Designing an antibody Fv against NAD(P)H-quinone oxidoreductase subunit I

An arginine sits in a loop just ahead of a helix, offering a binder a positive charge, several hydrogen bond donors and a long flank to lie against. It belongs to our target, chloroplastic NAD(P)H-quinone oxidoreductase subunit I, of which the sequence below may be a single domain.

Target sequence: MKVYARQPVDLHRMRVPRGQVYLIPERCKGCRMCVDFCPQQVLQVSTARNSKGYHYPEVTPGKEESCVNCQFCMLMCPEFAIFSVEVDSL

Starting antibody: VH: QVQLVQSGAEVKKPGASVKVSCKASGYTDSDYDIHWVRQAPGQGLEWMGYISMDLGLAKYNEKFRGKATMTSDTSASTAYMELSSLRSDDTAVYYCARFDIGYSSFYYWGQGTTVTVSS VL: DIVMTQSPSTLSASVGDRVTITCKASQDIVDFSAWYQQKPGKAPKLLISDADTLQSGVPSRFSGSGSGTEFTLTISSLQPDDFATYFCQQSPYTPYTFGQGTKLEIK

Structure prediction before any mutation:
């Protein structure tokens, strides 16, 4: 279980996980669940289409450091087209 | 061919609840979403939210959070929307629709369910 | 929430006319606009997706254009079957939102 989008009053005293989102665009079928259900709302539907014509997700500009590596996107994606990896800092 | 068939019209009193059903047929894909759209008399269309049939997760338009509850029965290929604490301004036609990823839009629509709330 | 503003609200026209309906988004939606036709007592019917992609079975007199914040639906030669209400919609950003509608009436 991962801790999501909660911000306790002492957040400044806690180590918050940082994540880097990875995408495999050609696996994506454009269902948008990762965008809609990301707890930190770091994803948006991209302007690009993969070779099958689907708009795949991307990190919303300005939210590159907002991912907390909860991996909910990977768990939701039926095509395994998106996941996150823990990173030390950006 | 995909069809979405909704339950029949309902007349309710204020304070009651109503549960509208939307059954998908003619298609075996049940791992995507059913959206709900309302249209009050003489008004435009309002997106209410959707239920992911595969995950059982619902995303709500915040305007309808607490008013609408979206659920699914994946084995029956049926989505449900329950409206609680009905008021007269909940009178509308309620459509279900499938979001077709290939079109990035709503290609398949149910026939609509009229809910009338009157005292 | 992204507001989709249609103009005009009502349009009177004759068979054979060229008509244009405009939809403005309150923020950039790239090409994520759709157009629907709705006749009384019926569910909406998808005409155009992704700003300019004509759906199968929709007559070629319908066309869409636009990007960013301004989108248009054009009917090049109006037919009797085209008198209906038309809605634009944006689909990439929840809550998904529709324009208020344009009623196309026979003159």
């Amino acid at each position: 279980m991962k801790v999501y989008a909660r911000q306790p009053v002492d957040l400044h005293r806690m180590r918050v996980p940082r994540g880097q989102v990875y995408l495999i665009p050609e696996r994506c079928k454009g269902c948008r669940m990762c965008v809609d259900f990301c707890p930190q709302q770091v994803l948006q539907v991209s302007t690009a289409r993969n070779s099958k014509g689907y708009h795949y997700p991307e990190v919303t500009p300005g939210k590159e450091e907002s991912c907390v590596n909860c991996q909910f996107c990977m768990l939701m994606c039926p095509e395994f087209a998106i996941f996150s990896v823990e990173v030390d800092s950006l | 061919q995909v069809q979405l068939v909704q339950s029949g019209a309902e007349v309710k009193k204020p304070g009651a609840s109503v549960k509208v059903s939307c059954k998908a047929s003619g298609y075996t894909d049940s791992d995507y979403d059913i959206h709900w759209v309302r249209q009050a008399p003489g008004q435009g269309l309002e997106w209410m939210g959707y239920i992911s049939m595969d995950l059982g997760l619902a995303k709500y338009n915040e305007k309808f959070r607490g008013k609408a509850t979206m659920t699914s029965d994946t084995s029956a290929s049926t989505a449900y929307m329950e409206l609680s604490s009905l008021r007269s301004d909940d009178t509308a036609v309620y459509y279900c629709a499938r979001f077709d990823i290939g079109y990035s839009s709503f290609y398949y629509w149910g026939q609509g369910t009229t809910v009338t709330v009157s005292s | 929430d992204i507001v989709m503003t249609q103009s005009p609200s009502t349009l009177s026209a004759s068979v054979g006319d060229r008509v244009t309906i405009t939809c403005k988004a309150s923020q950039d939606i790239v090409d994520f606009s759709a157009w629907y036709q709705q006749k009384p007592g019926k569910a909406p019917k998808l005409l155009i997706s992704d700003a300019d992609t004509l759906q199968s079975g929709v007559p070629s007199r319908f066309s869409g254009s636009g990007s960013g914040t301004e989108f248009t639906l054009t009917i090049s030669s109006l037919q009797p079957d085209d008198f209906a209400t038309y809605f634009c919609q944006q689909s990439p950003y929840t809550p998904y939102t529709f324009g208020q509608g344009t009623k196309l009436e026979i003159k």

All structures and outcomes here are computed from a structural model, so they are plausible predictions that no measurement has confirmed.

Antibody residues are marked HC for the heavy chain or LC for the light chain, and unmarked residues belong to the target. Numbering runs sequentially along each chain. At the start, our arginine, R32, meets HC F99 and LC S91. CDR-H2 covers the helical residues M33, D36, F37 and M76, while CDR-L1 and CDR-L2 face V45, T47, R49 and H55. Each variant is built on the current lead, the best design so far, and compared with it.

What happens with LC P92D, which puts an aspartate in CDR-L3?

Prediction: The predicted effect is negative, and the starting design remains the lead. The proline only grazes R32 and V45, yet with aspartate the antibody cannot be placed reliably on the target. Such faint contacts do not explain the loss.

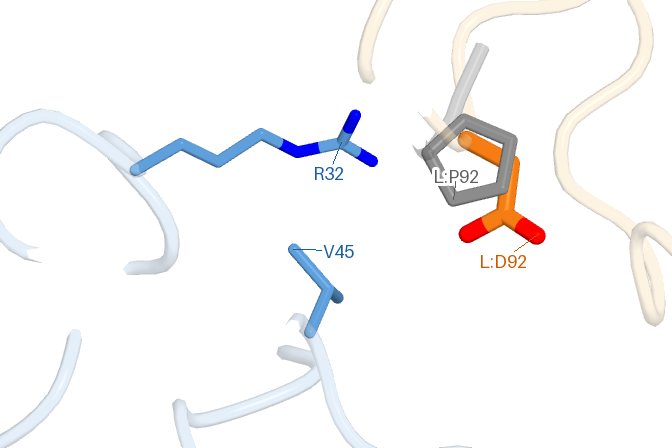
LC P92D beside R32 and V45, with the old side chain in gray, the new one in orange and target residues in blue. These views use one predicted model apiece and draw its polar contacts as dashes; the text counts only contacts that most of the models share.

What about LC V30T, in CDR-L1?

Prediction: Predicted affinity holds steady, and the valine stays. Threonine has nearly the same branched shape, with a hydroxyl replacing a methyl, and both residues rest against T47. This contact seems to tolerate some polarity.

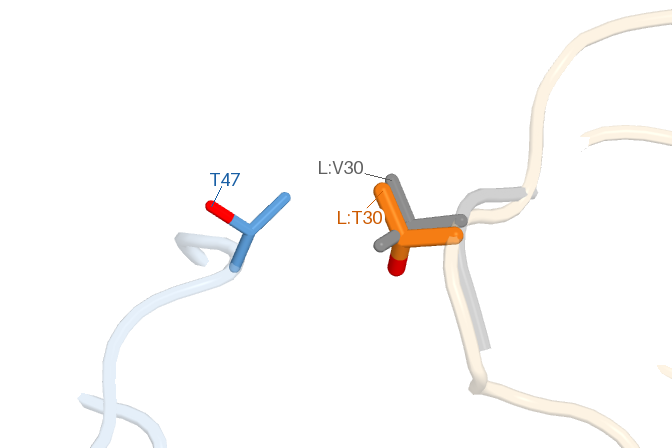
LC V30T next to target residue T47.

Does moving a side chain's branch point matter, as HC I101L does in CDR-H3?

Prediction: The predicted effect is neutral, so the lead is unchanged. Isoleucine lies across K29, G30, C31 and Y54, whereas leucine keeps only C31. The wider coverage apparently adds little.

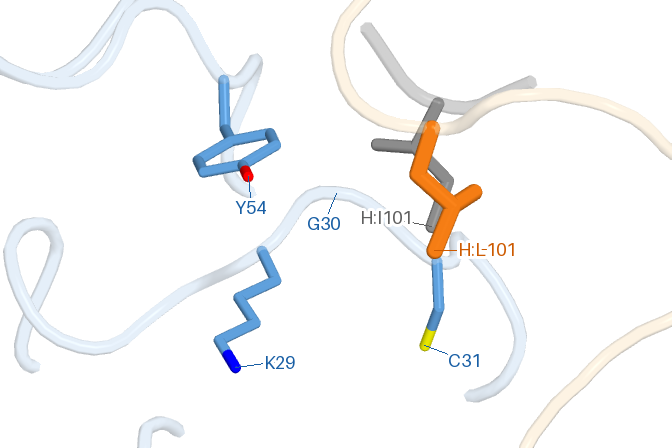
HC I101L with target residues K29, G30, C31 and Y54.

And if the same position takes a flexible, unbranched side chain, through HC I101M?

Prediction: There is no clear predicted gain or loss, and isoleucine remains. Methionine covers the same target residues. Elsewhere, HC D31 now lies near E79, bringing negative charges together without an evident net cost.

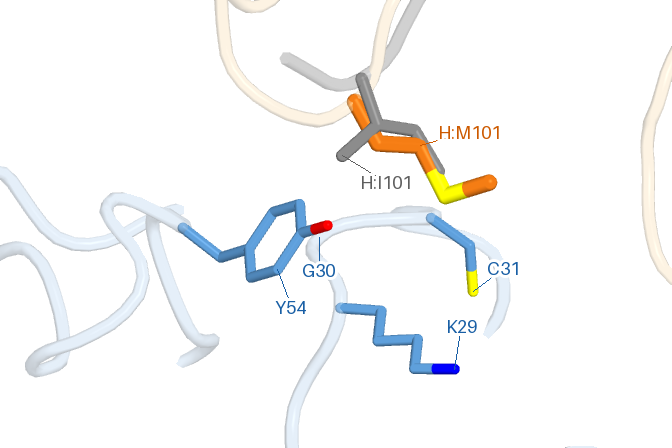
HC I101M against K29, G30, C31 and Y54 of the target.

How does CDR-H2 respond to an aromatic ring, with HC L57Y?

Prediction: Predicted affinity falls sharply, and the variant is dropped. Leucine makes a nonpolar contact with F37, while the tyrosine variant has no dependable binding arrangement. One possible reading is that a larger, rigid side chain with a polar tip fits poorly against this helical surface.

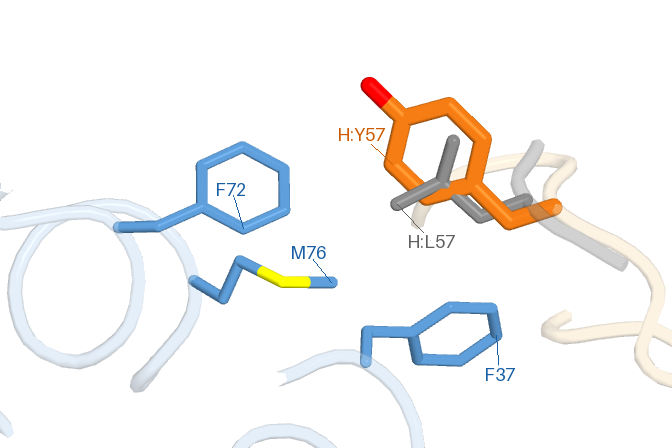
HC L57Y near target residues F37, F72 and M76.

What would you expect from removing a ring in CDR-H1, with HC Y32N?

Prediction: Predicted affinity is essentially unchanged, as is the lead. Neither tyrosine nor asparagine touches the target consistently, which probably explains why so different a side chain is tolerated.

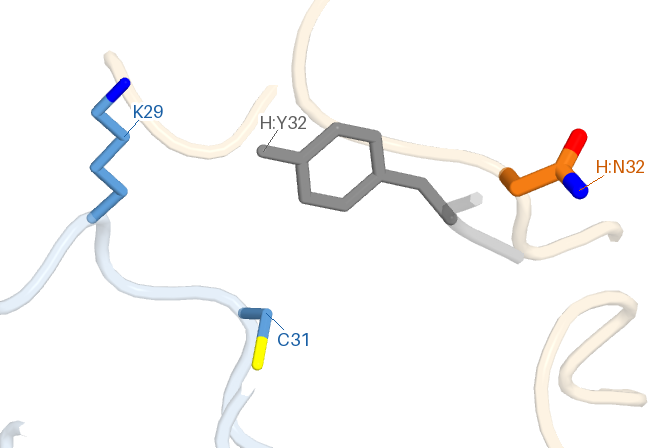
HC Y32N shown with target residues K29 and C31.

Suppose CDR-H2 takes HC Y50I, HC L57N and HC K59M together. What follows?

Prediction: The combination is predicted to destabilize the complex greatly and is set aside. In the lead, all of these positions touch F37, while HC Y50 hydrogen bonds to D36 and HC K59 to its backbone. Isoleucine and methionine side chains cannot make those bonds, and asparagine is a poor stand-in for leucine's oily surface. That chemistry may explain why no convincing pose emerges, but the blame cannot be divided among the substitutions.

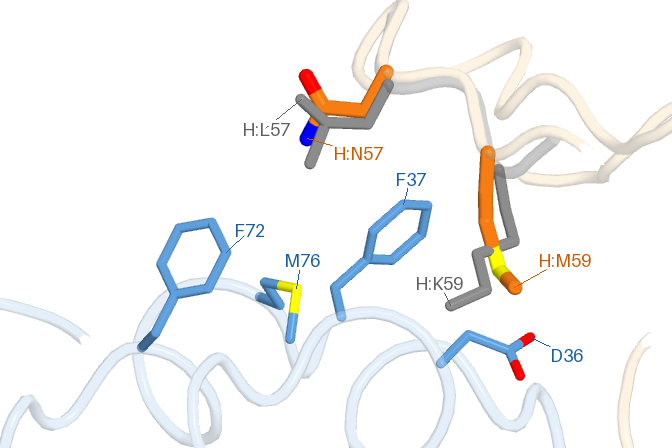
HC L57N and HC K59M laid onto the earlier design's pose, with target residues D36, F37, F72 and M76.

What if HC Y50N and HC L55V in CDR-H2 accompany HC I101F in CDR-H3?

Prediction: This is a large predicted loss, and the lead stands. Beforehand, HC Y50 engages D36 and F37, HC L55 lies against M33 and M76, and HC I101 covers the loop around G30. Afterward, the antibody's placement is too uncertain to read. The shorter CDR-H2 side chains may fail to reach their partners, although this variant isolates no single cause.

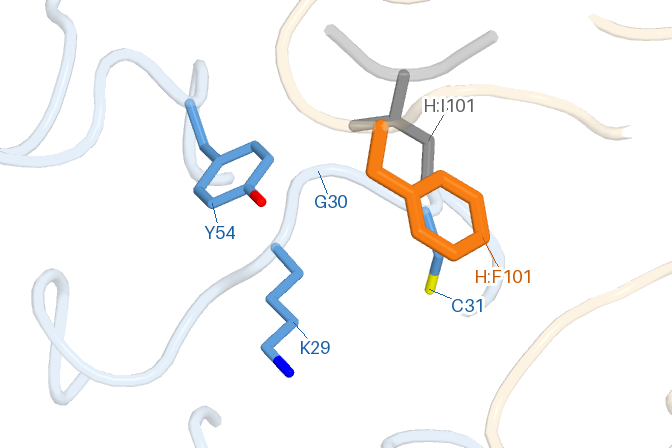
HC I101F, one of this variant's substitutions, with target residues K29, G30, C31 and Y54.

What comes of exchanging a charge for a hydrocarbon in CDR-L1, with LC D31I?

Prediction: Predicted affinity rises, and this variant becomes the current lead. Aspartate merely brushes H55, whereas isoleucine settles against T47. LC F32 also gains contact with T47, and LC D50 now leans on H55 and hydrogen bonds to it. A nonpolar side chain plausibly suits the methyl group of T47 and helps neighbouring residues seat themselves.

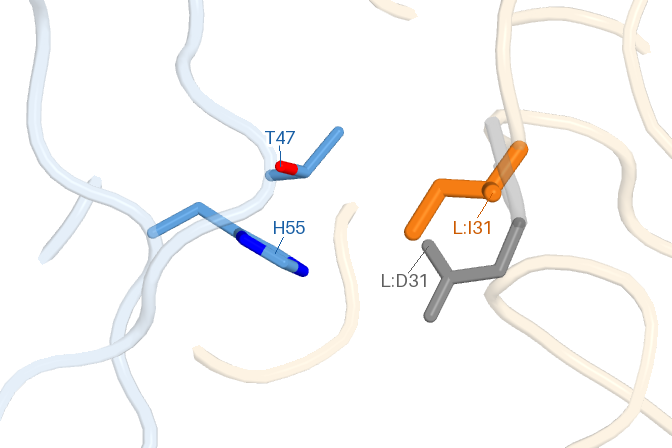
LC D31I with target residues T47 and H55.

On this new lead, what does HC I101F do alone?

Prediction: The predicted effect is neutral, and the substitution is not adopted here. Phenylalanine covers K29, G30, C31 and Y54 as isoleucine does. HC S52 and HC L55 gain contact with M33, while HC D31 approaches the like-charged E79. This points toward the CDR-H2 substitutions as the source of the earlier combined loss, though the background differs.

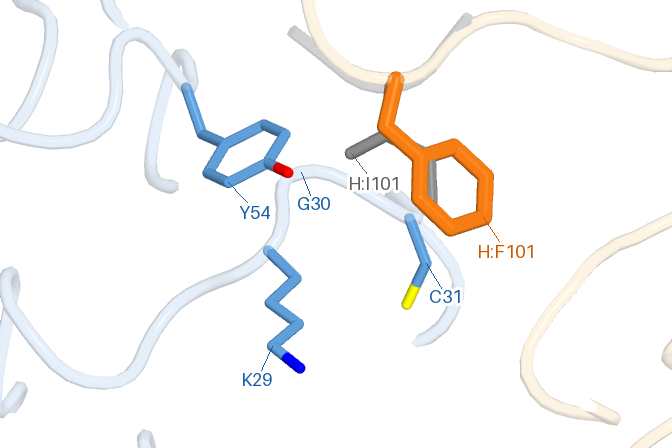
HC I101F beside target residues K29, G30, C31 and Y54.

Now combine HC I101F with LC V30T and, in CDR-L3, LC S91H. Which way does it go?

Prediction: The set is predicted to stabilize the complex, and all three substitutions are carried forward. LC S91, despite its bonds to R32 in the starting design, has no persistent contact in the lead it comes from here. Histidine lies against R32 and forms hydrogen bonds with it, including a backbone bond. LC T30 skims T47 as valine does, and HC F101 brings the same contacts and shifts as before. Since the other two substitutions are neutral in their separate tests, histidine is the likeliest contributor, but a joint effect remains possible.

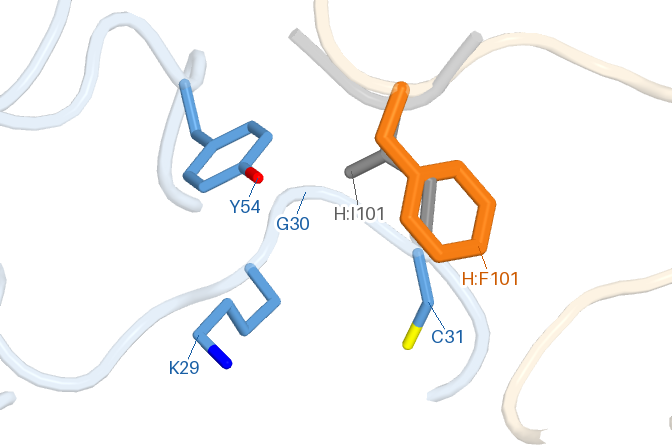
HC I101F from the combined variant, with target residues K29, G30, C31 and Y54.

What does HC D31Y do in CDR-H1?

Prediction: Predicted affinity hardly moves, and the aspartate stays. Tyrosine removes the like-charge pairing with E79 and spreads over K29, C31, P78 and E79. That looks attractive, so the contacts do not account for the flat result.

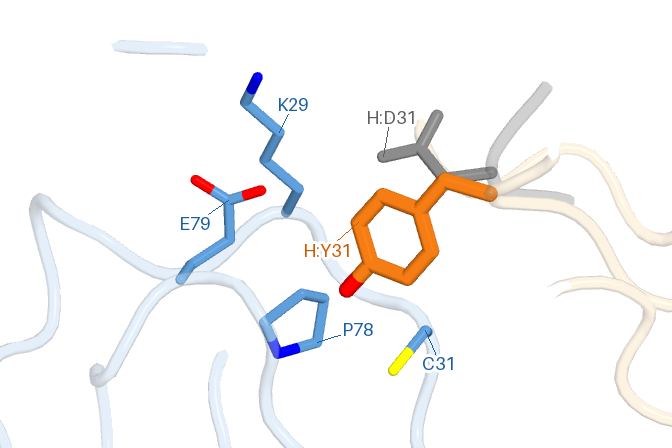
HC D31Y with target residues K29, C31, P78 and E79.

How about constraining the CDR-L3 backbone with LC Y93P?

Prediction: No appreciable change is predicted, and the lead keeps its tyrosine. That ring only just reaches Q44, and proline makes no lasting contact, so there seems to be little to lose.

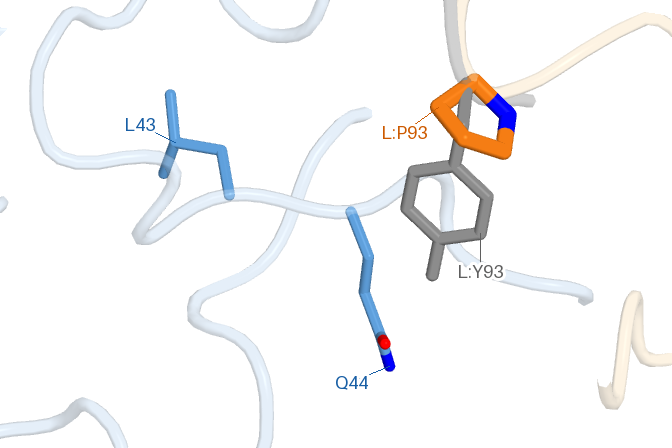
LC Y93P near target residues L43 and Q44.

Consider HC Y50S, LC D50G and LC Y96N, spread across CDR-H2, CDR-L2 and CDR-L3. What is their joint effect?

Prediction: The predicted effect is strongly negative, and none is kept. In the lead, HC Y50 touches M33 and D36, and both it and LC Y96 hydrogen bond to D36. LC D50 forms a salt bridge with R49 and a hydrogen bond with H55. The variant yields no trustworthy pose, presumably because the smaller residues cannot maintain these links. Their individual shares are unknown.

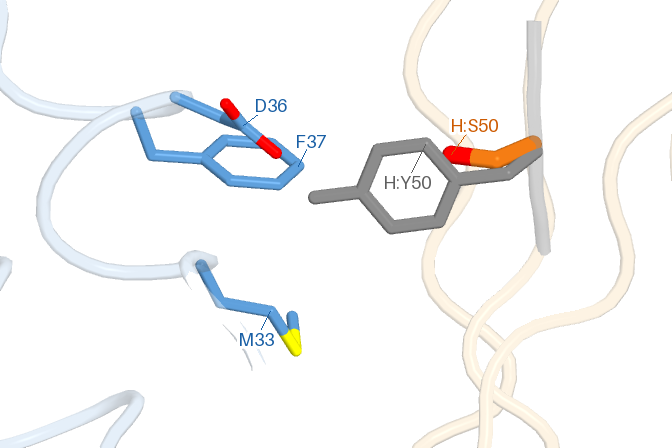
HC Y50S laid onto the earlier design's pose, with target residues M33, D36 and F37.

What happens when the CDR-H3 ring grows, with HC F101W?

Prediction: Predicted affinity stays about level, so phenylalanine is retained. Tryptophan covers the same K29, G30, C31 and Y54, while HC Y50 loses touch with M33 and LC T94 with D36. This patch appears to accept extra bulk without rewarding it.

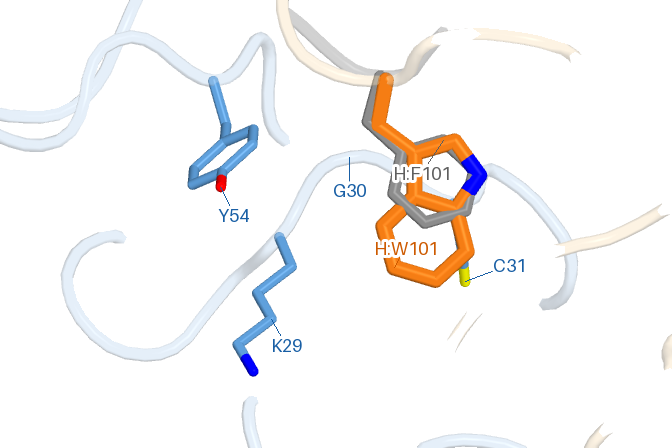
HC F101W against target residues K29, G30, C31 and Y54.

Back in CDR-L3, what would you expect of LC P92E?

Prediction: It brings a predicted gain and joins the current lead. Proline has only glancing contact with R32, V35 and V45, and glutamate is similarly peripheral to R32, Q44 and V45. Elsewhere, LC Y96 gains a hydrogen bond to R32 and HC D31 no longer sits close to E79, though packing is lost between HC Y50 and M33 and between LC D50 and H55. The benefit may therefore be indirect. Aspartate's predicted loss at this position shows that charge alone is no explanation: glutamate's extra length, or the substitutions adopted since, could make the difference.

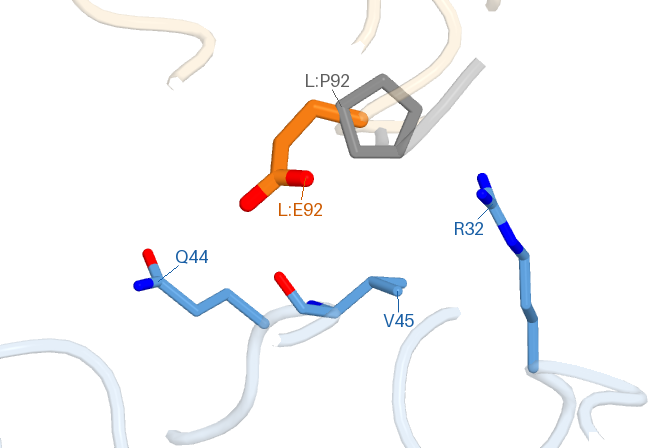
LC P92E with target residues R32, Q44 and V45.

What results from HC D29H in CDR-H1, HC S52H in CDR-H2 and LC Y93R in CDR-L3?

Prediction: Together their predicted effect is neutral, and the lead is unchanged. HC position 29 has no regular contact either way, and HC H52 meets M33 as serine does. Arginine gives up the hydrogen bond and packing that LC Y93 now has with Q44. Contacts of HC L55 with M76 and LC T94 with D36 also disappear. These may be dispensable, or the substitutions may offset one another.

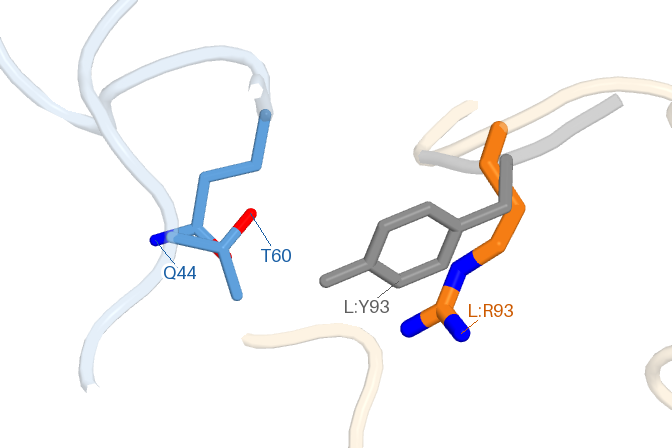
LC Y93R near target residues Q44 and T60.

The best design overall carries HC I101F with LC V30T, LC D31I, LC S91H and LC P92E. It shows a large predicted gain over the start, with moderate confidence in its modelled interface.

Final antibody: VH: QVQLVQSGAEVKKPGASVKVSCKASGYTDSDYDIHWVRQAPGQGLEWMGYISMDLGLAKYNEKFRGKATMTSDTSASTAYMELSSLRSDDTAVYYCARFDFGYSSFYYWGQGTTVTVSS VL: DIVMTQSPSTLSASVGDRVTITCKASQDITIFSAWYQQKPGKAPKLLISDADTLQSGVPSRFSGSGSGTEFTLTISSLQPDDFATYFCQQHEYTPYTFGQGTKLEIK

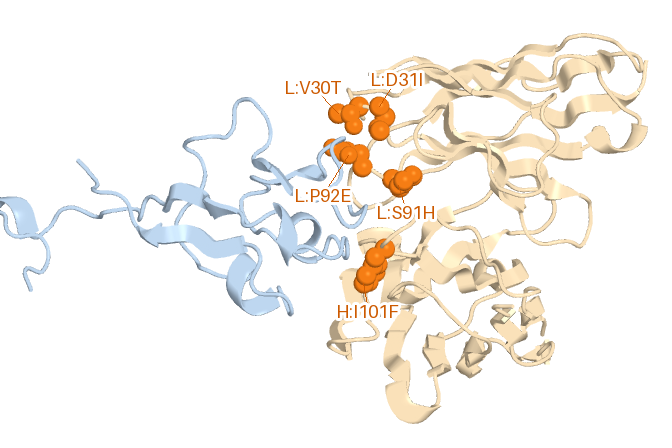
The whole final complex, with the target in pale blue, the binder in pale orange and side chains that differ from the start as orange spheres.

So what does this target want from a binder? Around R32, the predictions favor hydrogen bond partners, supplied by LC H91, LC Y96 and HC S104, with the ring of HC F99 alongside and glutamate nearby at LC 92. Around T47 they favor nonpolar side chains, LC I31 and LC F32, next to an acidic LC D50 that pairs with R49 and H55. On the helical surface they favor keeping HC Y50 and HC K59 as hydrogen bond donors to D36, and leucines at HC 55 and HC 57, which end up against M33 and M76.

HC 101 accepts a range of hydrophobic side chains, and extra contact at HC 31 brings no predicted gain. The changes to avoid are tyrosine at HC 57, aspartate at LC 92 (at least in the starting background), and combinations that replace HC Y50 along with other residues that hold the target.